The target is a tetratricopeptide repeat protein from Bacillota.

Target sequence: MSGKKDAAPKAVLSEAIEQLNLGIEGDKGAAKTAHKMLKEICSHDPGNYLAEAYLGSATALLGRDEIDPNKRFTLVLRGLKILDRVVSQHPENIEIRIARGSVCQNLPEFYFHRHSTAVEDFSYLASRYESDKNIFSQDLYWKVLYNLGLAYKQLGRTAESESAWQKLWSVTEDPNKYRGLLKQEGFKPISQPSGRQKFRRF

Starting binder sequence: SKEEKKLFIEEMIEENVEFFQELIEEHKKKSGKDAEILEKLKKAMVKIVEAAEKDEEHVEEYNEKLISVMEKILDIIDDDDDD

A model of the two together, with the target as the first chain:
């Protein structure tokens, strides 16, 4: 007999999200489990748009794991369609924007043409944090800036990429995971000639 | 390379259209719902393939149009399965 008194949909959703994160990290079985759990949640709670967004992510993730290129393509399109619908209906939701932005960022631009969508979602998220630093964590903000710069770079929008990454550099200090990633990308920060000017003796 | 990406897209256009034609046929056998609109979308896919074959310089643009049509096909099939 379970001792849990709060078997709410959120408890089941949090387990599905944990499986989805494991799937993103490479556990293909966890990706399939997440997709199955999210389908069941959406079936029993059709109004749960957060679960629907994660179902979109999980569906696209199954596509990236799929060996058959036609099934891969179809699964990615289904995942994107779900994500686009949910973002259209709930454009201010942080988690949904992260979900679509992340999926779009990881798709081949020459074939799916979705890196501009990643720019849209990550630009929105960066702007929200810069307006209210309590909206989500600083670690997520750093991730958003890194991915925004990467999406710009992949689109050939070099100046905008460098601007986003310079901002990321300015809000971090070594050692930092994202500074390491920037170095791997070959980013060269612009040192201000003197960010704090020293006063001369006069 | 640019040429390798073009060849990949051309190959995938043909294979994906075949796959979606099979999806439509399976759906028609299963329920037959929305068969008329799905046949129109199938014809639209064929026209896009024919245009892409005649104009290799714009294959990425044809792929983008094809994706739009295929999203509509999935909308219809997925909605019918929910019923």
């Amino acid at each position: 007999m379970s001792g849990k008194k709060d078997a709410a949909p959120k408890a089941v959703l949090s387990e599905a999200i944990e499986q989805l994160n494991l799937g993103i990290e490479g556990d293909k079985g966890a990706a399939k489990t997440a997709h199955k759990m999210l389908k069941e949640i959406c079936s029993h709670d059709p109004g749960n748009y957060l679960a629907e967004a994660y179902l979109g992510s999980a569906t696209a993730l199954l596509g990236r794991d799929e060996i058959d290129p036609n099934k891969r393509f179809t699964l990615v399109l289904r995942g994107l369609k779900i994500l686009d619908r949910v973002v259209s209906q709930h454009p201010e939701n942080i988690e949904i924007r992260i979900a679509r932005g992340s999926v779009c960022q990881n798709l081949p631009e020459f074939y799916f043409h979705r890196h501009s969508t990643a720019v849209e979602d990550f630009s929105y998220l960066a702007s929200r944090y810069e307006s209210d630093k309590n909206i989500f964590s600083q670690d997520l903000y750093w991730k958003v800036l890194y991915n925004l710069g990467l999406a710009y770079k992949q689109l050939g929008r070099t100046a905008e990429s460098e601007s986003a990454w310079q901002k990321l550099w300015s809000v971090t200090e070594d050692p930092n995971k994202y500074r390491g990633l920037l170095k791997q990308e070959g980013f060269k920060p612009i040192s201000q000639p003197s960010g704090r000017q020293k006063f001369r003796r006069f | 390379s640019k040429e390798e990406k073009k060849l990949f897209i051309e190959e995938m256009i043909e294979e994906n259209v075949e796959f979606f034609q099979e999806l439509i046929e399976e759906h028609k056998k299963k329920s037959g719902k929305d068969a008329e609109i799905l046949e129109k979308l199938k014809k639209a896919m064929v026209k896009i393939v024919e245009a892409a074959e005649k104009d290799e310089e714009h294959v990425e643009e044809y792929n983008e149009k094809l994706i739009s049509v295929m999203e509509k096909i999935l909308d219809i099939i997925d909605d019918d399965d929910d019923d």

Every structure and outcome here is computed by modelling the complex, and nothing is measured in a lab.

## Step 1: F8E/N16L

What does F8E/N16L do in helix 1 of the starting binder?

Prediction: Binding is expected to diminish sharply. Binder F8 rests against target F110 and Y111, while binder N16 hydrogen-bonds to target N70 and Y111 and touches F73. The variant cannot be placed reliably. Glutamate replaces a ring with a charge and leucine has no side-chain hydrogen bonds to offer, so either could be responsible. The starting design stays.

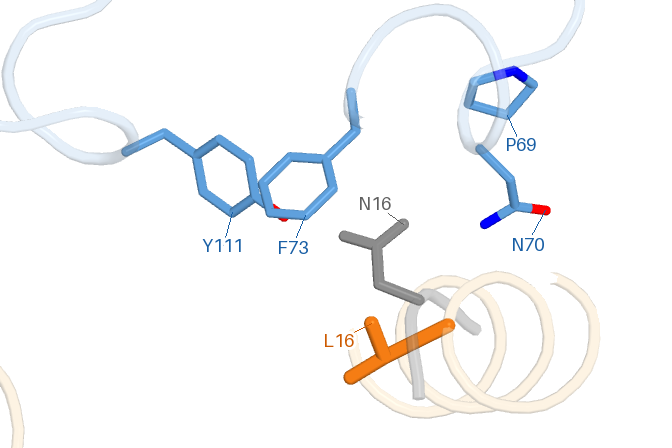
N16L, laid onto the earlier design's pose near target P69, N70, F73 and Y111, with the old side chain gray, the new one orange and target residues blue. The close-ups each come from a single predicted structure, whose polar contacts are dashed; a bond that most other predictions lack is treated as absent in the text.

## Step 2: E15Q/F20I

How does the same helix take E15Q/F20I?

Prediction: The pair is computed to be unfavorable. Binder E15 has a backbone hydrogen bond with target N70, and binder F20 lies against target F73. Isoleucine may be a poorer partner for that ring, but the variant's position is too uncertain to tell. Neither change is kept.

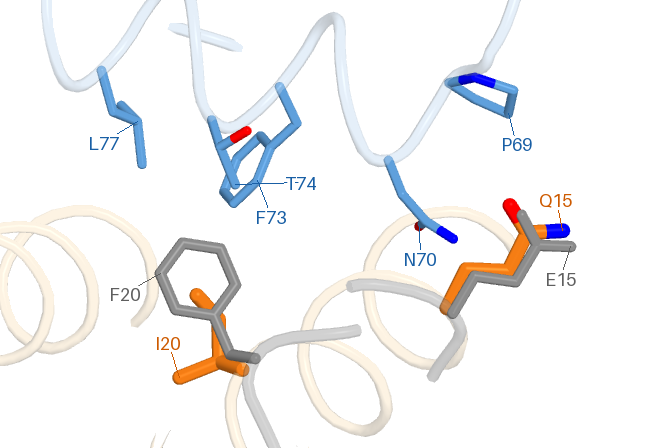
F20I and E15Q near target N70, F73, T74 and L77.

## Step 3: M12F/F19Y

What follows from M12F/F19Y, also in helix 1?

Prediction: Predicted affinity rises. Binder M12 touches target P69 and Y111, whereas F12 meets target F73 and Y111, plausibly a good match of ring to rings. Binder Y19 keeps the contact with target N70 and adds T74.

The wider interface shifts too. Binder E60 reaches target F110 and H113, and binder N63 gains a hydrogen bond to H113. Binder K5 and I9 leave target F110, and binder N16 loses its bond to Y111. Both changes carry forward, their separate shares unknown.

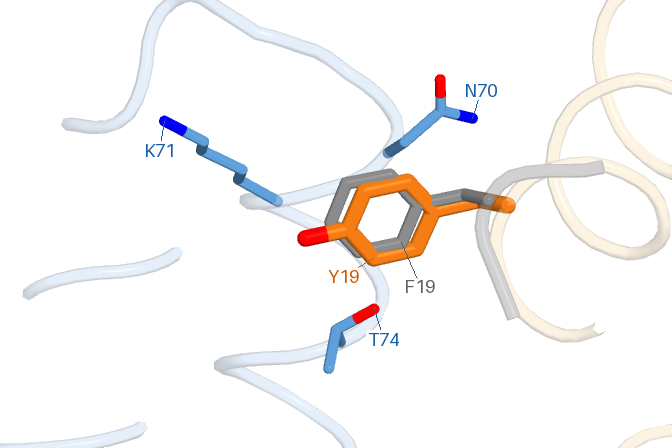
F19Y beside target N70, K71 and T74.

## Step 4: Y19E/N63S

How does the best design so far respond to Y19E/N63S?

Prediction: There is a large predicted loss. Binder Y19 covers target N70 and T74, and binder N63, in helix 3, hydrogen-bonds to target H113 and the backbone of Y111. No dependable complex emerges for the variant. Glutamate lacks the ring's broad surface, and serine may be too short to make both bonds. The pair is dropped.

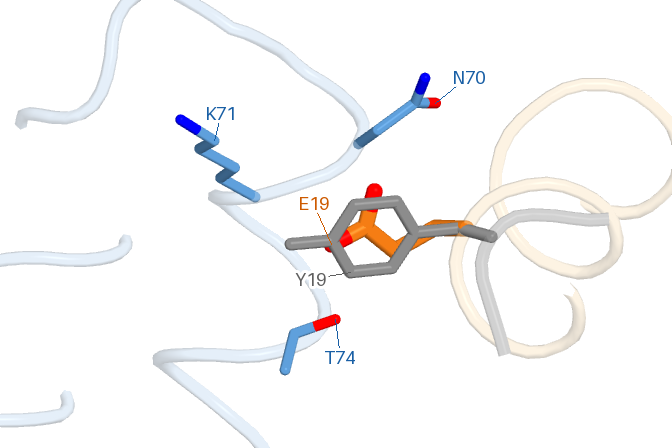
Y19E beside target N70, K71 and T74.

## Step 5: E60V

What is the effect of E60V alone, in helix 3?

Prediction: It is predicted to boost binding. Binder E60 lies against target F110 and H113 without a salt bridge. V60 touches only H113, while binder I67 gains target L77 and binder D75 loses its close fit against target K81. A small nonpolar group probably costs less to shield from water beside these rings than a carboxylate does. V60 is kept.

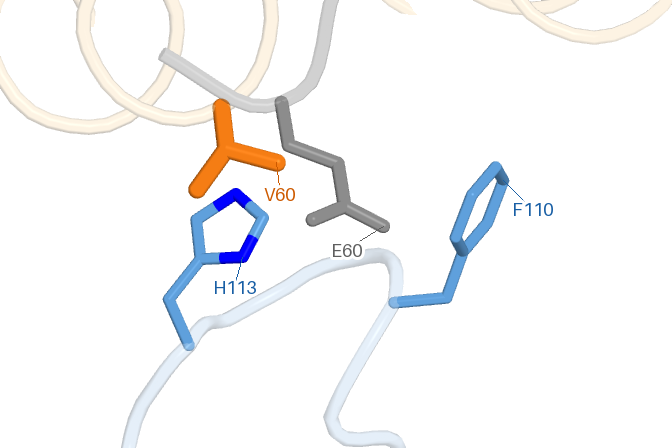
E60V next to target F110 and H113.

## Step 6: E64D/E71W

Further along helix 3, what does E64D/E71W do?

Prediction: The variant is predicted to bind far worse. Binder E64 touches target H113, and binder E71 touches target K81 while sitting near the like charge of target D84. Tryptophan removes that charge but may be too bulky, and aspartate may fall short of H113. With no trustworthy placement, the cause stays open. Both changes are discarded.

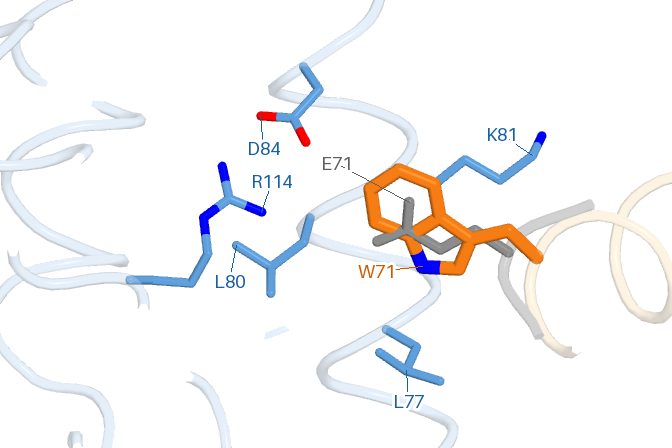
E71W among target L77, L80, K81, D84 and R114.

## Step 7: I9L/F20Y

Back in helix 1, what comes of I9L/F20Y?

Prediction: The pair is computed to be favorable. Binder position 9 has no lasting target contact before or after. Binder Y20 keeps phenylalanine's contacts with target F73 and T74 and adds a hydrogen bond to T74. That makes the new hydroxyl the likelier contributor, though it is not tested alone.

Elsewhere, binder V60 and D75 settle against target F110 and K81 respectively, while binder I67 and M70 leave target L77. Both changes join the best design so far.

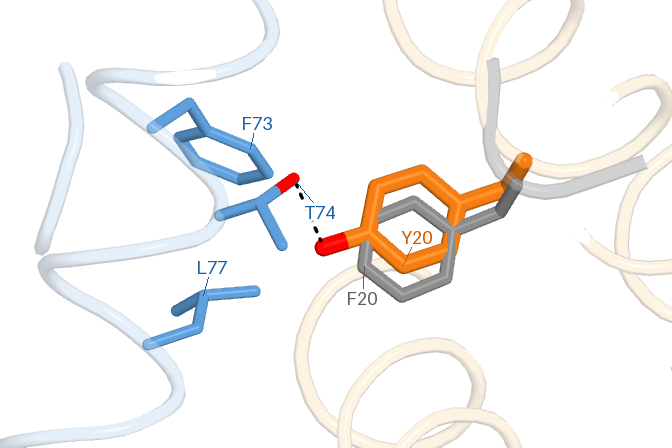
F20Y near target F73, T74 and L77.

## Step 8: E64R/D78K

What happens when E64R/D78K turns two acids of helix 3 into bases?

Prediction: Predicted affinity falls. Binder R64 touches target H113 as glutamate does. Binder D78, however, forms salt bridges with target R78 and K81, and K78 holds no regular contact at all. Binder D75 also eases away from K81. Facing two positive residues with a third is the likely problem, and the pair is not kept.

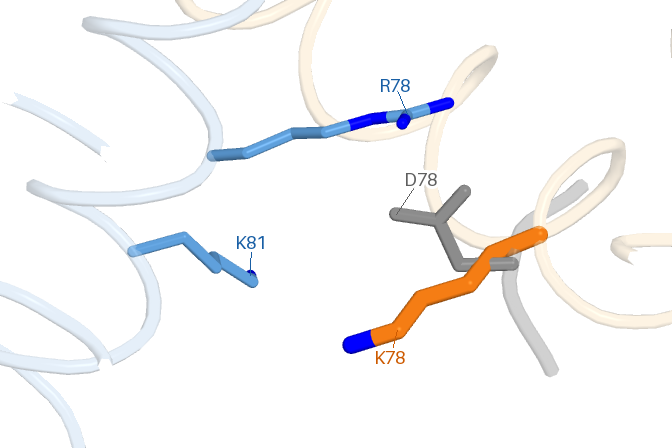
D78K opposite target R78 and K81.

## Step 9: E15Q/I67A

How does E15Q/I67A fare?

Prediction: It is computed to be strongly unfavorable. Binder E15 now only grazes target N70, while binder I67, in helix 3, leans on target F73. The variant has no clear binding position. Alanine could leave a gap beside the ring, but E15Q also appears in the predicted loss of step 2, so neither can be singled out. Both are dropped.

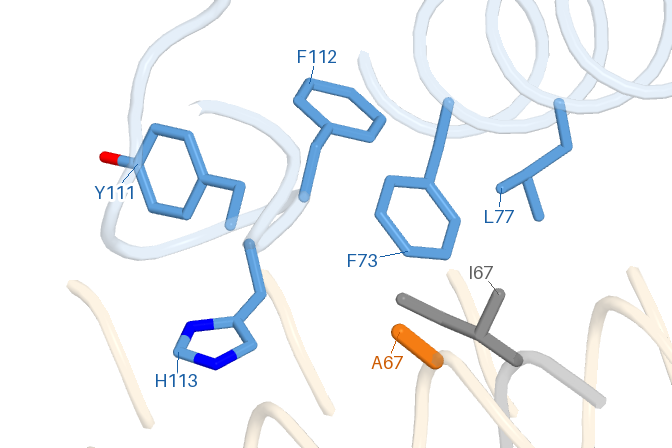
I67A near target F73, L77, Y111, F112 and H113.

## Step 10: E64R/I67L

What about E64R/I67L, which leaves position 67 the same size?

Prediction: Predicted affinity falls steeply. Binder R64 retains target H113, and binder L67 adds target L77 and F112 to F73. Binder L74 also gains target L77, and binder E71 moves away from target D84, although binder Y20 loses its snug fit against target T74. These contacts do not explain so large a drop. The best design so far stands.

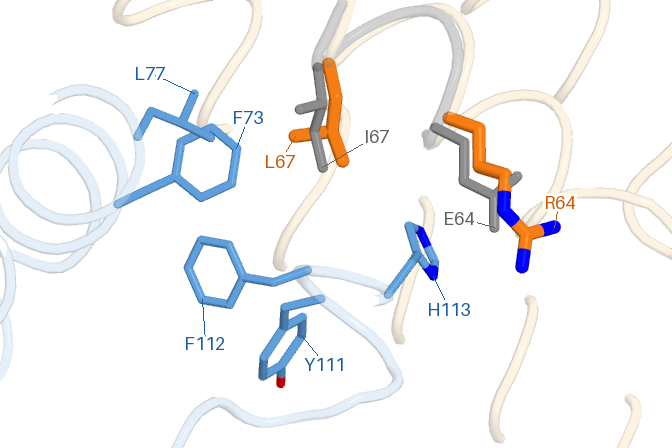
I67L and E64R near target F73, L77, F112 and H113.

## Step 11: E64L/I67V

At the same two positions, what does E64L/I67V give?

Prediction: The result is a large predicted loss. Binder L64 still meets target H113, and binder V67 still meets F73. Binder Y20 loses target F73 and binder V60 loses F110, while binder K5 gains F110 and binder E71 and L74 gain L77. The pair is dropped. Alanine, leucine and valine at 67 all accompany large predicted losses, suggesting that isoleucine's exact shape matters, though each comes with a second change.

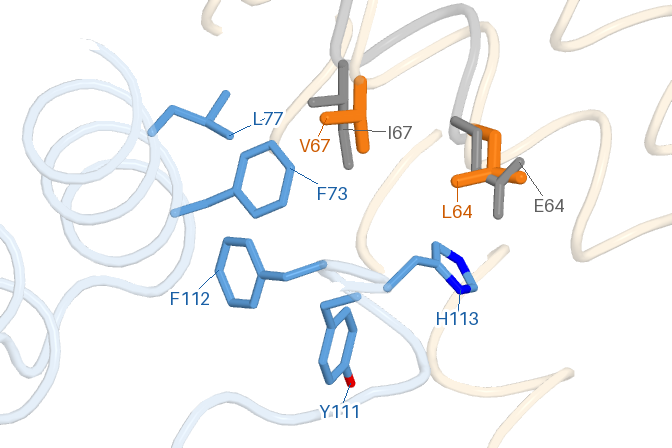
I67V and E64L near target F73, L77, F112 and H113.

## Step 12: F8E/N16L

What does the pair from step 1, F8E/N16L, do in the best design so far?

Prediction: Predicted affinity is about unchanged. Binder E8 gives up target F110 and Y111. Binder L16 loses the hydrogen bond to target N70 but rests against N70 and F73.

Binder L9, I67 and E71 pick up target F110, F112 and L77 respectively. Meanwhile binder Y20 leaves target F73, binder V60 leaves F110, and binder N63 loses its bond to the Y111 backbone. The changes kept since step 1 may make the interface less dependent on binder F8 and N16. The pair is not adopted.

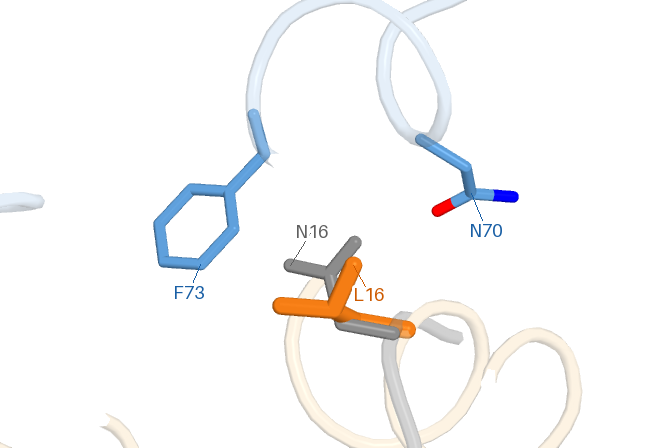
N16L beside target N70 and F73.

## Step 13: E15S/E64K

What is the outcome of E15S/E64K?

Prediction: This design is predicted to bind better. Where binder E15 only brushes target N70, S15 forms a hydrogen bond to it. Binder K64 keeps the contact with target H113. The short polar serine offers the most visible explanation, but lysine or the removal of two negative charges could also contribute. Both changes carry forward.

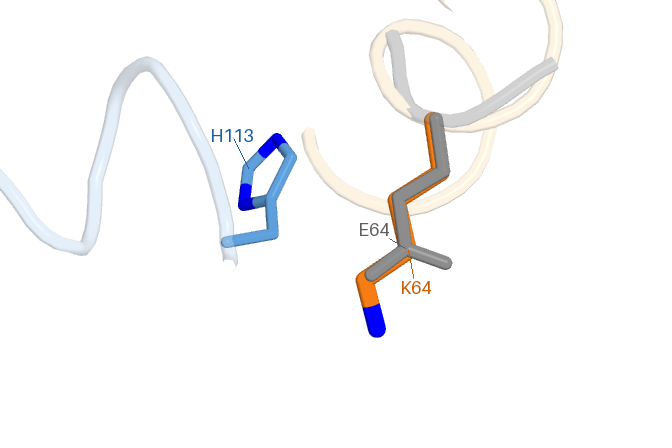
E64K next to target H113.

## Step 14: V60R/D78I

How does V60R/D78I play out in helix 3?

Prediction: It is predicted to diminish binding. Binder R60 keeps target F110 and H113 and adds a salt bridge to target E109. Binder I78 touches target R78 but forfeits the salt bridges to R78 and K81. Together with step 8, this suggests that the acid at binder position 78 is valuable, and leaves the effect of R60 unknown. Neither change stays.

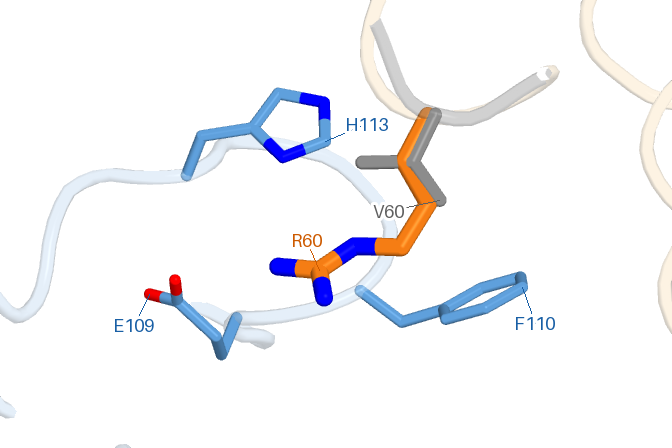
V60R near target E109, F110 and H113.

## Step 15: Y19H

What does Y19H do on its own in helix 1?

Prediction: The change brings a predicted loss. Binder Y19 and H19 both lie against target N70, so the contact partners do not account for it. The smaller, more polar histidine may cover that spot less well. Y19 remains.

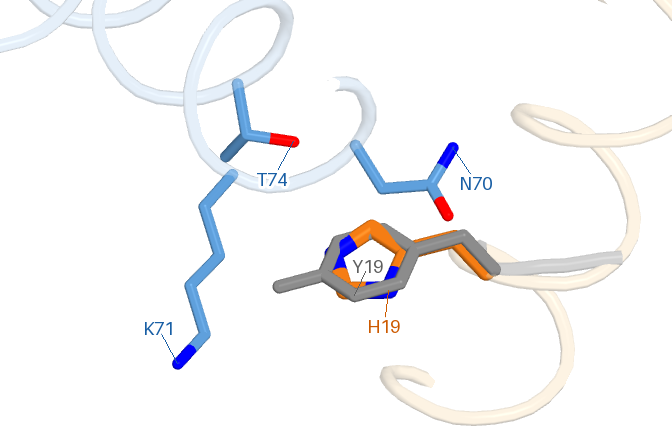
Y19H beside target N70, K71 and T74.

## Step 16: M45L/N63S

What results from M45L/N63S, in helices 2 and 3?

Prediction: The variant is predicted to bind worse. Binder position 45 stays out of regular contact with the target. Binder S63 keeps the hydrogen bond to target H113 but loses the one to the Y111 backbone. Binder N16 and Y20 leave target F73 and binder V60 leaves H113, while binder M70 gains L77. As in step 4, asparagine's reach may matter, though an indirect effect of M45L is possible. The pair is dropped.

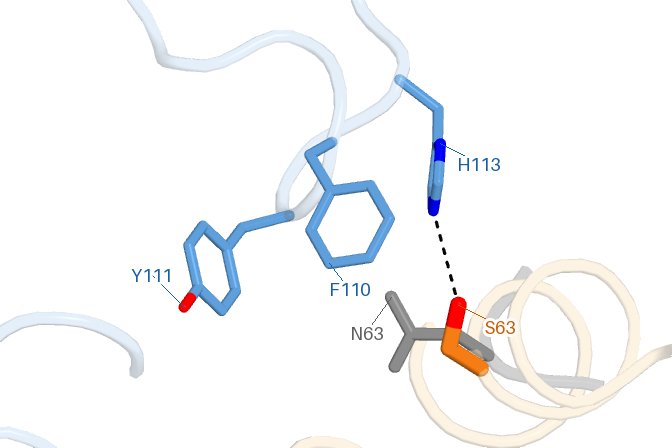
N63S near target F110, Y111 and H113.

## Step 17: F12V/L74Q

What does F12V/L74Q do?

Prediction: Binding is expected to diminish greatly. Binder F12 sits against target F73 and Y111, and binder L74, in helix 3, against target T74 and R78. The variant cannot be positioned with any certainty. Valine shrinks one hydrophobic contact and glutamine makes the other polar, so either may weaken the fit. Neither is kept.

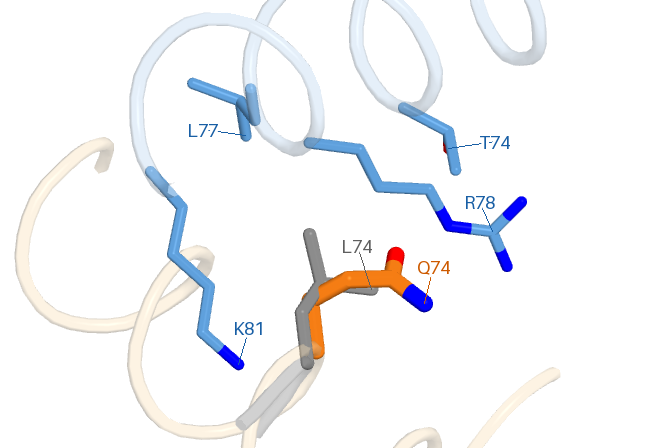
L74Q among target T74, L77, R78 and K81.

## The resulting design

The best overall is the design from step 13, carrying I9L/M12F/E15S/F19Y/F20Y/E60V/E64K. It is predicted to bind far better than the start, and its interface is modelled with confidence.

Final binder sequence: SKEEKKLFLEEFIESNVEYYQELIEEHKKKSGKDAEILEKLKKAMVKIVEAAEKDEEHVVEYNKKLISVMEKILDIIDDDDDD

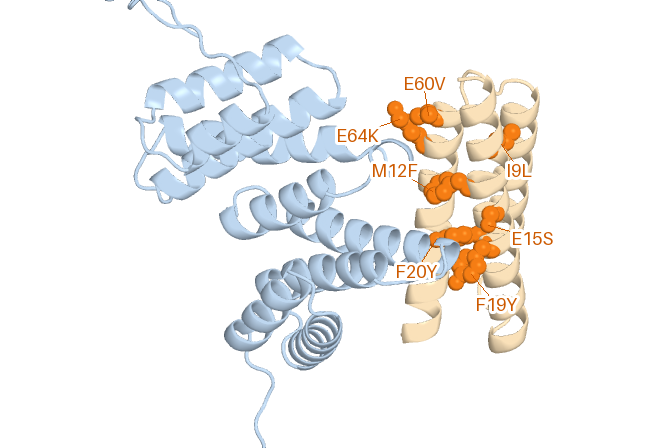
The final complex, with the target pale blue, the binder pale orange and side chains that differ from the start as orange spheres.

## What this target wants

The predictions favor a binder whose helices 1 and 3 cover target F73, F110 and Y111 with aromatic and nonpolar side chains. Binder F12, Y20, I67 and M70 surround F73, and binder L74 covers target T74 and R78. Binder V60 is preferred to glutamate beside target F110 and H113. Binder F8 also meets F110 and Y111, though F8E/N16L is tolerated in a later design.

They favor well-placed polar groups around this core: binder S15 and N16 bonding to target N70, with Y19 alongside; Y20 bonding to target T74; and N63 bonding to target H113 and the Y111 backbone. Binder K64 is compatible with target H113. Acids suit the positive edge, where binder D75 pairs with target K81 and binder D78 with R78 and K81.

They disfavor histidine at binder position 19. Less certainly, because these changes come in pairs, they argue against removing the acid at 78, replacing I67, shortening N63, losing the rings at 12, 19 or 20, or putting glutamine at 15 or 74.